A binder for the UPF0250 protein CMP95_11285, from Gammaproteobacteria, faces a chemically mixed site. Hydrophobic side chains lie among charged ones across helices, strands and loops, so covering the former risks stripping water from the latter without offering a partner in return. The binder examined here is an antibody Fv. All structures and binding outcomes are model predictions, and experiments might show otherwise.

Target sequence: MNNRIPLENLKIQFPCEYPIKVIGTTSPKFFMTVMQILLKYDPSLSLAKTSERMSREGKYTSITFQFFAQGEQQLKSMFAELKNCSMVRLVL

Starting design: VH: QVQLVQSGAEVKKPGASVKVSCKAFGYSISLHVIHWVRQAPGQGLEWVGWIQNIIGMTNYAQKFQGRVTMTRDTSISTAYMELSRLRSDDTAVYYCARPSLRYGALDIWGQGTMVTVSS VL: DIQMTQSPSSVSASVGDRVTIACRASESIGNDLNWYQQRPGKAPQLLIYAATNLHSGVPSRFSGSGSGTDFTLTINSLQPEDFATYYCQQSDILESTFGGGTKLEIK

Backbone model:
């Protein structure tokens, strides 16, 4: 029994925090566009729940969101919307 | 007990394809990412790519782009990696591994699948 | 993509010694650096995640330090079971990459 192991070492139990990573081409509107999509599915999301980094000399931006997940269908719908966003290259 | 169990060793000729399976026990892969990592005999670890099982999105190392295809069947909790146009330097042990959701560290590994490509 | 350089490529040490292994990233990766142990004939096992945090079940003689580009794995009292190869890995960018490995041989 190791209670220090994070939630992800066991079967996911909803609701939970689910870290979402979104990668896209760096642009002035990238963060807000992604945030607006995510807020549809988690209205509690805030800047405090995000972190951002760049790669390849600033060509790509990666944003990690601590998303409050309420179910598998919520996550599937949210990921599908992100995948269809032209500014988004990868989600995981 | 959570574990990843991989398909058995394969011997292939140059130009062929191989498809390795990775079945999860003790959890469903539908909400998890699966990484594939290979190791040529006597060499280091080499990242091949990942599949995000929720929507089937993939991301491959540049070296394998165009030759690797990662898929999954969430109904049987199984991920697959297919590598085509095999050549002798593709001889390696191929591992599947699960990253932790929070940190991305590969905290559960399959036992490995030896793929031998010989002329 | 990000290059991960490990040094040394091999080291020989005695039981009880302190061993230090370095890993350098070609650009800043914050703390998104993991360490793995691979015993001969076995799959790798996670030792340290996020540069400094011990994975569950890992003995306290292992520790990780560093951030940005320079990272270190330390084994403070080498035991016979620590004979293995150690790899660092960056995991937060478009492609994940591993260091070349450090083979630790016990005298």
């Amino acid at each position: 029994m190791n209670n220090r192991i994070p939630l992800e070492n066991l079967k996911i139990q909803f609701p939970c925090e689910y870290p979402i990573k979104v990668i896209g081409t760096t642009s002035p509107k990238f963060f807000m566009t992604v945030m607006q999509i995510l807020l549809k599915y988690d209205p509690s999301l805030s800047l405090a729940k995000t972190s951002e980094r760049m790669s390849r000399e600033g060509k790509y931006t990666s944003i990690t969101f601590q998303f409050f997940a309420q179910g598998e269908q919520q996550l599937k719908s949210m990921f599908a919307e992100l995948k269809n966003c032209s500014m988004v290259r990868l989600v995981l | 007990q959570v574990q990843l169990v991989q398909s058995g060793a394969e011997v292939k000729k140059p130009g062929a394809s191989v498809k390795v399976s990775c079945k999860a026990f003790g959890y469903s892969i539908s909400l998890h990412v699966i990484h594939w990592v290979r190791q040529a005999p006597g060499q280091g670890l080499e990242w091949v790519g990942w599949i995000q099982n929720i929507i089937g999105m993939t991301n491959y190392a540049q070296k394998f782009q165009g030759r690797v295809t990662m898929t999954r069947d969430t109904s049987i909790s199984t991920a697959y990696m297919e590598l085509s146009r095999l050549r002798s330097d593709d001889t390696a042990v191929y591992y599947c591994a699960r990253p932790s959701l929070r940190y991305g560290a590969l905290d559960i590994w399959g036992q490995g699948t030896m793929v031998t490509v010989s002329s | 993509d990000i290059q991960m350089t490990q040094s040394p490529s091999s080291v020989s040490a005695s039981v009880g010694d302190r061993v230090t292994i370095a890993c350098r990233a070609s650009e800043s990766i914050g703390n998104d650096l993991n360490w793995y142990q691979q015993r001969p004939g076995k799959a790798p096992q996670l030792l340290i995640y996020a540069a400094t945090n011990l994975h569950s079940g890992v003995p306290s003689r292992f520790s990780g330090s560093g951030s940005g580009t320079d990272f270190t794995l330390t084994i403070n009292s080498l035991q016979p079971e620590d004979f293995a190869t150690y790899y660092c890995q960056q995991s937060d960018i478009l492609e994940s990459t591993f260091g070349g490995g450090t083979k630790l041989e016990i005298k």

Numbering runs sequentially along each chain and follows no antibody scheme. Binder residues are marked heavy or light, and all others belong to the target. Each step modifies the running best, initially the starting design, and its replacements are carried forward only if the variant ranks higher.

## Step 1: heavy L101I + light L94F

Heavy Leu101 in CDR-H3 rests against target Ile12 and Tyr18, while light Leu94 in CDR-L3 touches Tyr60. With isoleucine and phenylalanine in their places, the variant ranks about level, and the starting design remains the running best. In a shifted pose, heavy Ile101 adds Pro19, and light Phe94 adds Ile23, Arg56, Arg89 and Leu90. Broader contact evidently need not improve predicted binding.

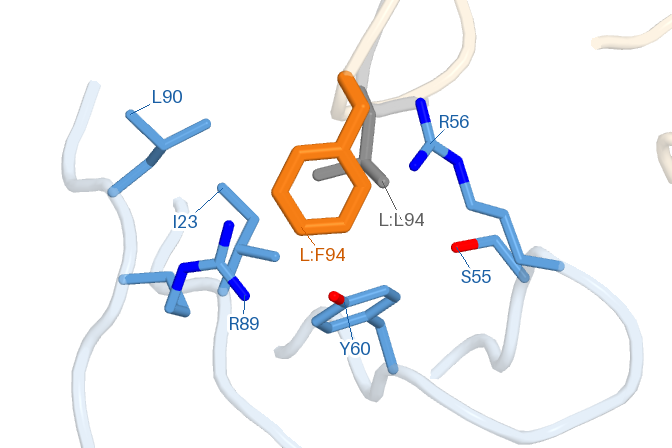
Light L94F is shown with target Ile23, Arg56, Tyr60 and Leu90, the old side chain in gray, the new in orange and the target in blue. Only one of the repeated predictions is pictured each time, with dashes for its possible hydrogen bonds; some don't hold up in repeat predictions, and the text doesn't count them.

## Step 2: heavy R98Y + L101F

Aromatic rings replace heavy Arg98, which hydrogen-bonds to the Glu8 backbone, and heavy Leu101, which lies against Ile12 and Tyr18. The pair ranks lower. Heavy Tyr98 finds no lasting partner, heavy Phe101 trades Ile12 for Pro19, and the altered pose loses the bond from heavy Ser30 to Glu72. The missing hydrogen bonds may explain the decline.

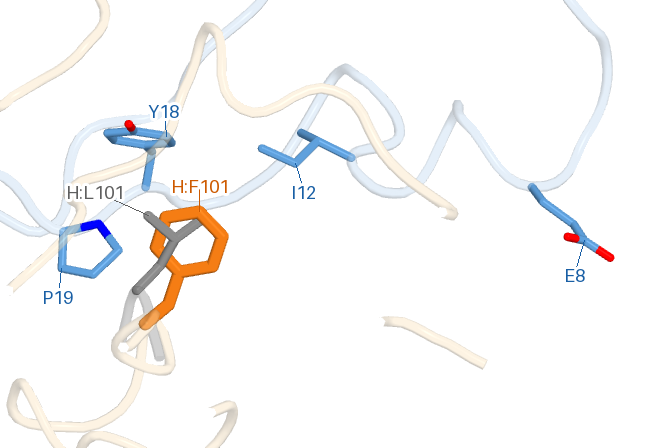
Heavy L101F appears with target Glu8, Ile12, Tyr18 and Pro19.

## Step 3: heavy Q52H

Heavy Gln52 in CDR-H2 sits against Leu92, the last residue of the target chain. Histidine here ranks far lower. No reliable pose emerges, so the new contacts are unknown, although a rigid ring may fit poorly where a flexible amide is accommodated.

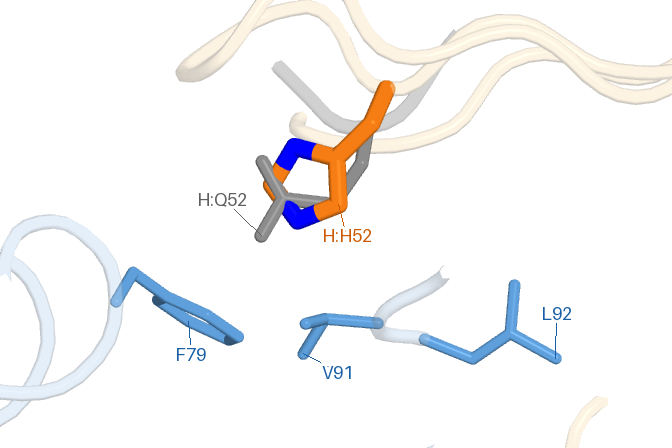
Heavy Q52H is drawn beside target Phe79, Val91 and Leu92.

## Step 4: heavy R98M + R102Y

Both CDR-H3 arginines hydrogen-bond to Glu8, heavy Arg98 to its backbone and heavy Arg102 through its own. Replacing them lowers the ranking. Neither new residue holds a contact, and as the pose moves, heavy Leu101 leaves Ile12 and Tyr18. Heavy Tyr27 reaches Leu10 and heavy Tyr103 reaches Lys21, but these gains apparently cannot offset the loosened hold on the target's N-terminal loop.

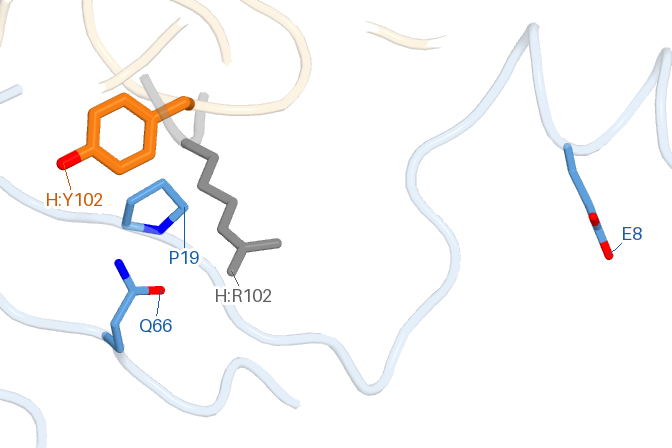
Heavy R102Y is shown with target Glu8, Pro19 and Gln66.

## Step 5: heavy R102D

This replacement reverses the charge of heavy Arg102, whose backbone bonds to Glu8. The variant ranks lower, and heavy Asp102 has no persistent contact. Repulsion from Glu8 is plausible, but the bond is also absent with neutral tyrosine, so arginine may help to position the backbone.

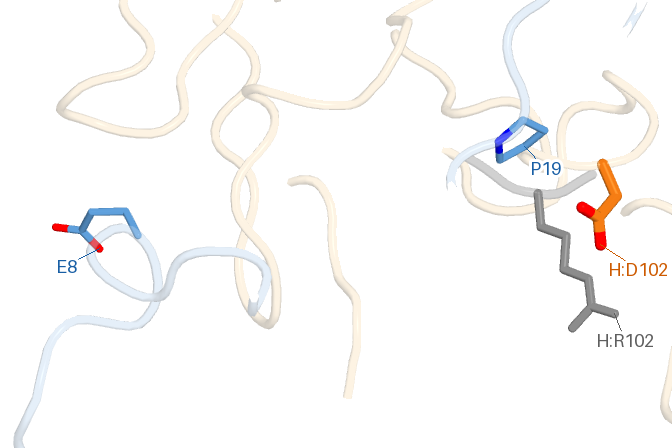
Target Glu8 and Pro19 accompany heavy R102D.

## Step 6: light S91L

Light Ser91 in CDR-L3 has no stable contact with the target. The leucine variant ranks higher and becomes the running best. Its backbone bonds to Arg53, while heavy Arg98 gains a bond to the Leu10 backbone, heavy Ser100 meets Leu7 and heavy Ile108 meets Leu10. Since none of these contacts uses the leucine side chain, its effect is probably indirect, perhaps through the arrangement of neighbouring loops.

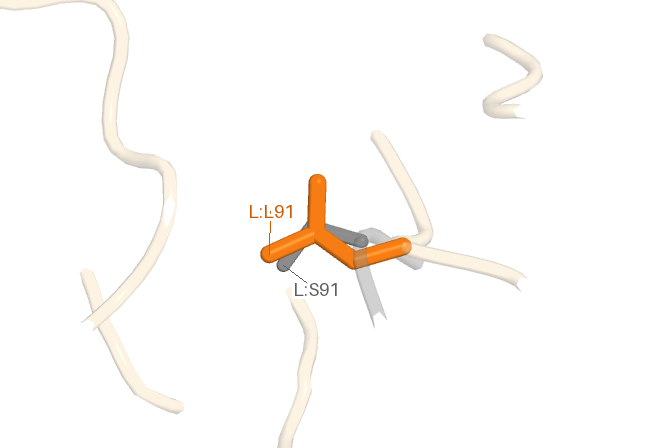
Light S91L is shown with no target residue near enough to draw.

## Step 7: heavy W50I

The indole of heavy Trp50 in CDR-H2 spans Leu90 and Leu92. With isoleucine, the design ranks lower. The smaller side chain reaches only Leu92, and heavy His32 and heavy Arg98 lose Ile12 and Leu10, respectively. Incomplete cover of the leucine pair likely matters more than new hydrogen bonds elsewhere to Lys83 and Arg89.

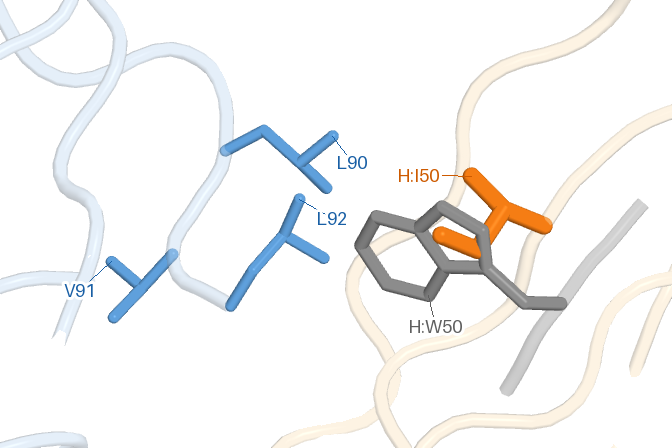
Heavy W50I appears beside target Leu90, Val91 and Leu92.

## Step 8: heavy Q52N + light L91S

Heavy Gln52, which touches Leu92, is shortened by one methylene, and light Leu91, whose backbone bonds to Arg53, returns to serine. The result ranks far lower. In a changed pose, heavy Asn52 bonds to the Val91 backbone, but heavy Met57 loses that residue. Light Ser91 only grazes Arg53, which gains a salt bridge to light Asp92. The shorter amide may draw CDR-H2 out of place, though the two effects cannot be separated.

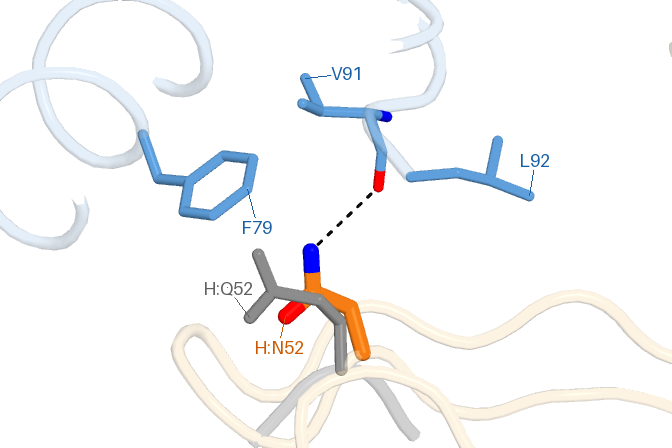
Heavy Q52N is drawn with target Phe79, Val91 and Leu92.

## Step 9: light L54V + L91I

Light Leu54 in CDR-L2 contacts Asn2 and Arg4 and pairs backbone to backbone with Asn3, while light Leu91 bonds to Arg53. Their β-branched replacements together rank lower. Light Val54 releases the target's N-terminus, and light Ile91 scarcely reaches Arg53. Branching near the main chain may disturb the backbone bonds, a cost that new CDR-L3 contacts with Ser55 and Arg56 do not seem to repay.

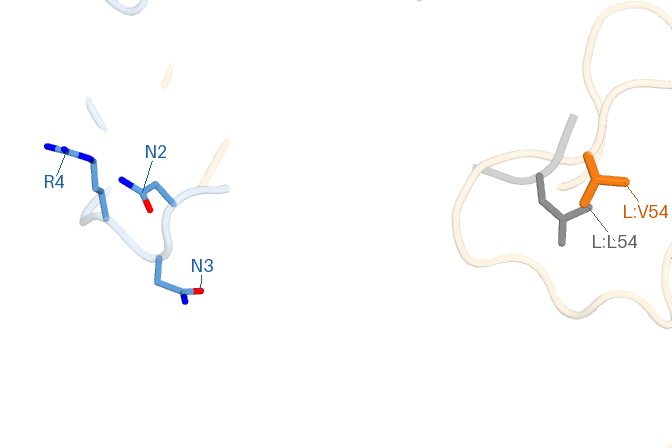
Light L54V is shown alongside target Asn2, Asn3 and Arg4.

## Step 10: heavy G104R + D107V

In CDR-H3, heavy Gly104 has no regular partner, and heavy Asp107 lies against Leu7. Arginine and valine at these positions rank higher, and both join light Leu91 in the running best.

Heavy Arg104 lies along Lys21 despite their like charges, and heavy Val107 only brushes Leu7 and Leu10. The backbone of heavy Ile55 gains a bond to Lys83, and light Ile29 takes over the Arg53 bond from light Leu91. These contacts do not clearly explain the gain. Added packing may help, as may removing a carboxylate from beside a leucine.

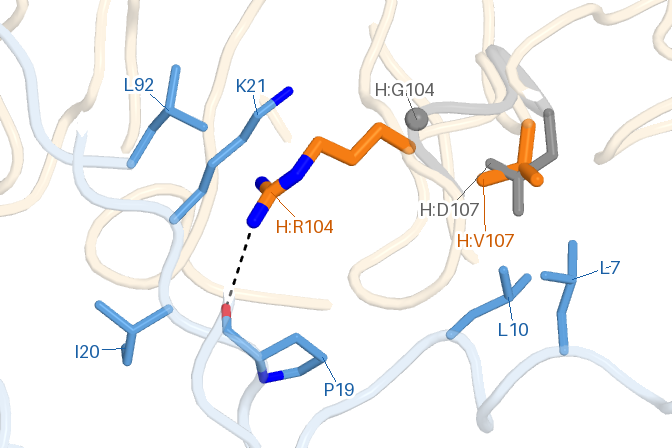
Heavy G104R + D107V appear with target Leu7, Leu10, Pro19, Lys21 and Leu92.

## Step 11: heavy Q52N + M57Q

Heavy Gln52 contacts Leu92, and heavy Met57 stretches across Lys83, Leu90 and Val91. This double replacement ranks far below the running best. Both new amides bond to the Val91 backbone, and heavy Gln57 also bonds to that of Arg89 while still touching Leu90. However, the pose shifts and hydrogen bonds to Glu72 and Leu10 disappear. New polar contacts on this largely hydrophobic strand may not repay the cost of shedding water and displacing the binder.

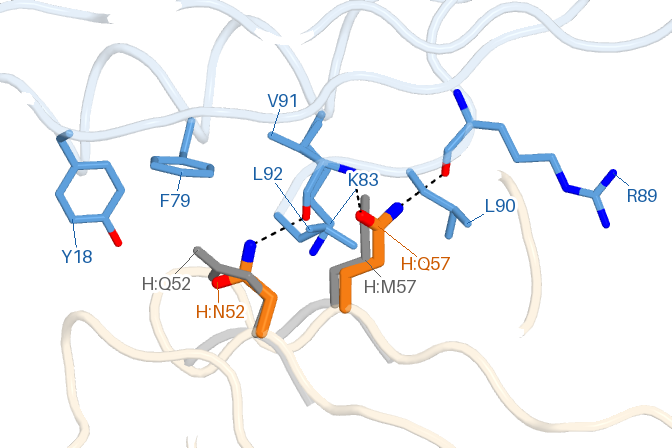
Heavy Q52N + M57Q are shown with target Lys83, Arg89, Leu90, Val91 and Leu92.

## Step 12: heavy G26A + I108L

Heavy Gly26 in CDR-H1 just reaches Lys11, and heavy Ile108 in CDR-H3 rests on Leu10. Conservative as the replacements are, the variant ranks lower. Neither new residue stays in contact, and in the shifted pose heavy Ser100 loses Leu7 and heavy Leu101 loses Glu8. The fit may depend on the backbone freedom of glycine, the shape of isoleucine, or both.

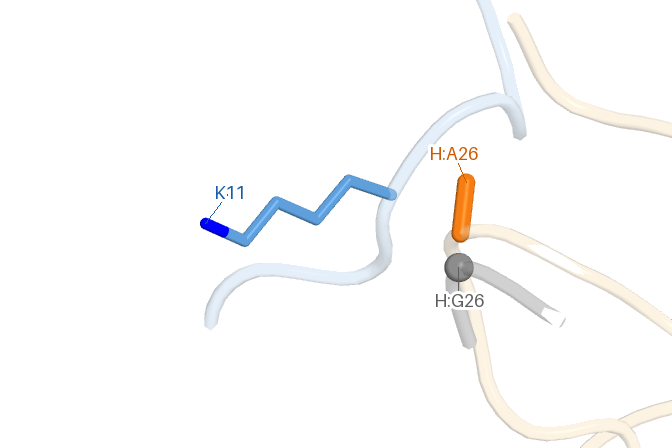
Heavy G26A is drawn with target Lys11.

## Step 13: light Y49D + N53F

Light Tyr49, a framework residue, bonds to the Ile5 backbone and leans on Leu7, while light Asn53 in CDR-L2 touches Asn3. A lower ranking follows their replacement. Both new residues contact Ile5, and light Phe53 retains Asn3, but the tyrosine's hydrogen bond and Leu7 contact are gone. Aspartate is probably too short and polar to serve both roles, although the phenylalanine may share responsibility.

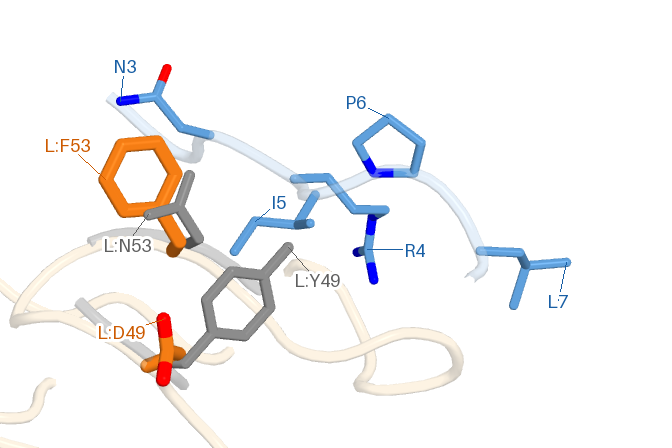
Light Y49D + N53F appear beside target Asn3, Ile5 and Leu7.

## Step 14: heavy L31F + light E27Q

Heavy Leu31 in CDR-H1 sits among Ile12, Phe14 and Glu72, its backbone bonded to Tyr18. Light Glu27 in CDR-L1 lies against Arg56 and bonds to its backbone. The variant ranks far lower. Heavy Phe31 keeps the old contacts and adds Leu75, but the pose moves and heavy Ser30 loses Glu72. Light Gln27 touches Arg56 without the hydrogen bond. Crowding by the ring and the loss of a complementary charge are both plausible causes.

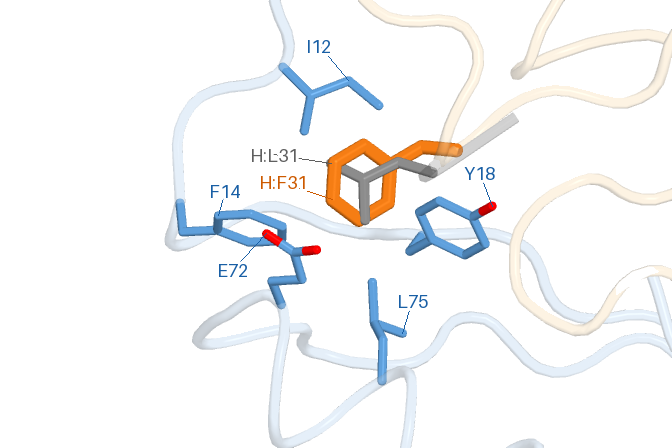
Heavy L31F is shown among target Ile12, Phe14, Tyr18, Glu72 and Leu75.

## Step 15: heavy S30K + W50M

Lysine replaces heavy Ser30, a hydrogen-bond partner of Glu72, and methionine replaces heavy Trp50 over Leu90 and Leu92. Together they rank far lower. Heavy Lys30 forms a salt bridge with Glu72 and heavy Met50 touches both leucines, so the local contacts explain little. Losses elsewhere, including heavy Gln52 on Leu92 and heavy Val2 on Leu10, suggest a poorer overall fit.

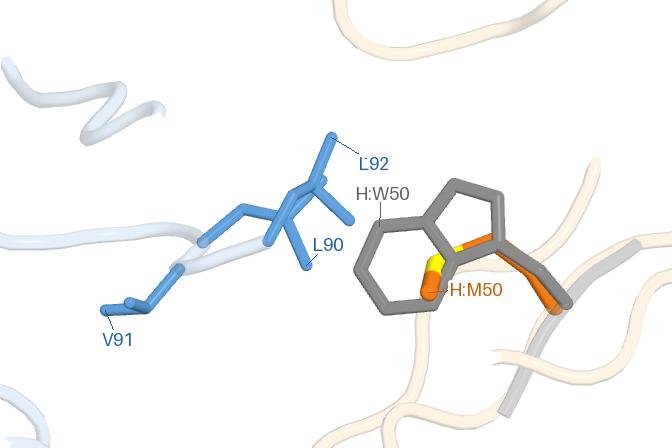
Target Leu90, Val91 and Leu92 are drawn with heavy W50M.

## Step 16: light L91S + D92W

In the running best, light Leu91 has no lasting contact, and light Asp92 only skims Lys21. The serine and tryptophan pair ranks higher and is carried forward. Both residues bond through their backbones to Lys21 and Arg53, and light Trp92 lies against Arg53. Heavy Arg104 gains a bond to the Leu92 backbone and loses its close charge encounter with Lys21, while heavy Gln52 reaches Phe79. An indole suits the flat, cationic end of arginine and may settle CDR-L3, but neither replacement is tested alone.

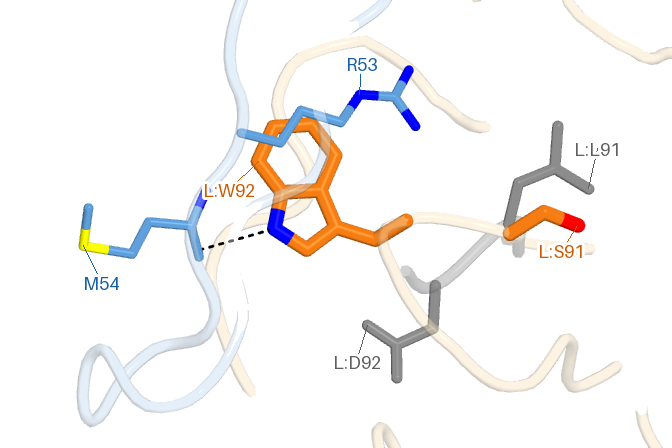
Light L91S + D92W appear with target Arg53 and Met54.

## Step 17: light I93Q

Light Ile93 in CDR-L3 nestles against Arg53 and Met54. With glutamine there, the design ranks far lower. The amide finds no steady partner, heavy Trp50 loses Leu90, heavy Gln52 loses Phe79, and light Glu27 loses its bond to Arg56. Although light Leu94 gains contacts, the spread of losses suggests that the isoleucine helps to seat both chains.

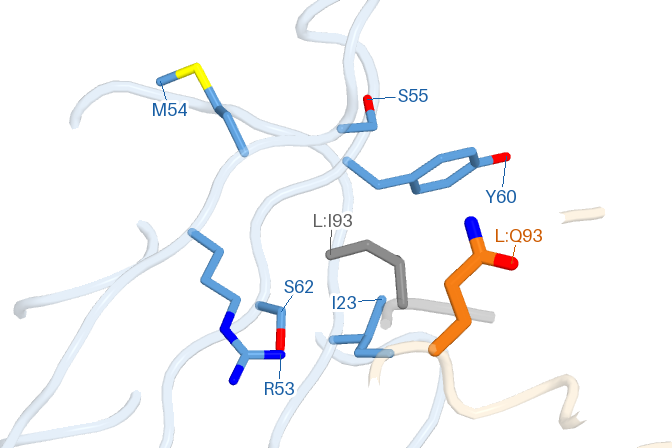
Light I93Q is shown with target Ile23, Arg53, Met54 and Tyr60.

## What the predictions favor

The best design overall is that of step 16, which ranks far higher than the start and has a confidently predicted interface. It carries heavy G104R + D107V and light D92W, with light position 91 back at serine.

Final design: VH: QVQLVQSGAEVKKPGASVKVSCKAFGYSISLHVIHWVRQAPGQGLEWVGWIQNIIGMTNYAQKFQGRVTMTRDTSISTAYMELSRLRSDDTAVYYCARPSLRYRALVIWGQGTMVTVSS VL: DIQMTQSPSSVSASVGDRVTIACRASESIGNDLNWYQQRPGKAPQLLIYAATNLHSGVPSRFSGSGSGTDFTLTINSLQPEDFATYYCQQSWILESTFGGGTKLEIK

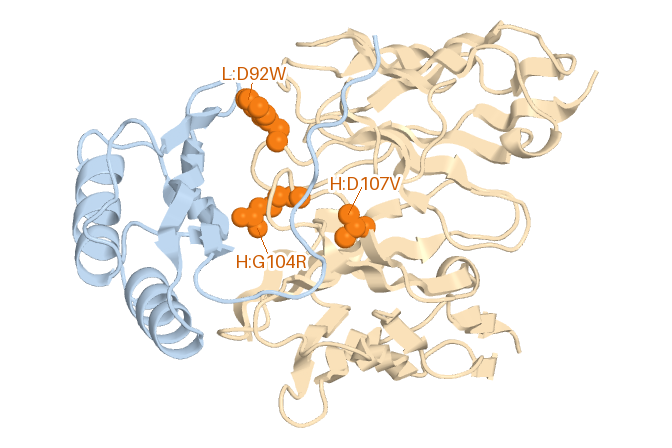
The whole complex shows the target in pale blue, the binder in pale orange and the side chains that differ from the start as orange spheres.

The predictions favor largely hydrophobic cover of Phe79 and the strand from Leu90 to Leu92, supplied by heavy Trp50, Gln52, Ile54, Ile55 and Met57. Single replacements support a broad aromatic at heavy position 50 and glutamine at heavy position 52. Paired replacements suggest, less firmly, keeping the flexible heavy Met57, the small polar heavy Ser30 at Glu72, and the aliphatic heavy Leu31 beside Ile12 and Phe14.

Along the target's N-terminal loop, the preferred design combines hydrogen bonds from heavy Arg98, heavy Arg102 and light Tyr49 with aliphatic contacts from heavy Leu101, heavy Ile108 and light Leu54. Around Lys21 and Arg53, it uses the backbone bonds of light Ser91 and the aromatic light Trp92, a salt bridge from light Asp32, and the hydrophobic light Ile93. Heavy Arg104 and Val107 are favored as a pair, and the choice at light position 91 appears to depend on its neighbours.

The predictions argue against histidine at heavy position 52, and probably asparagine too, as well as a smaller side chain at heavy position 50, an acid at heavy position 102 and a polar amide at light position 93. They also disfavor extra hydrogen bonds, salt bridges or bulk that come at the expense of contacts across the rest of the site.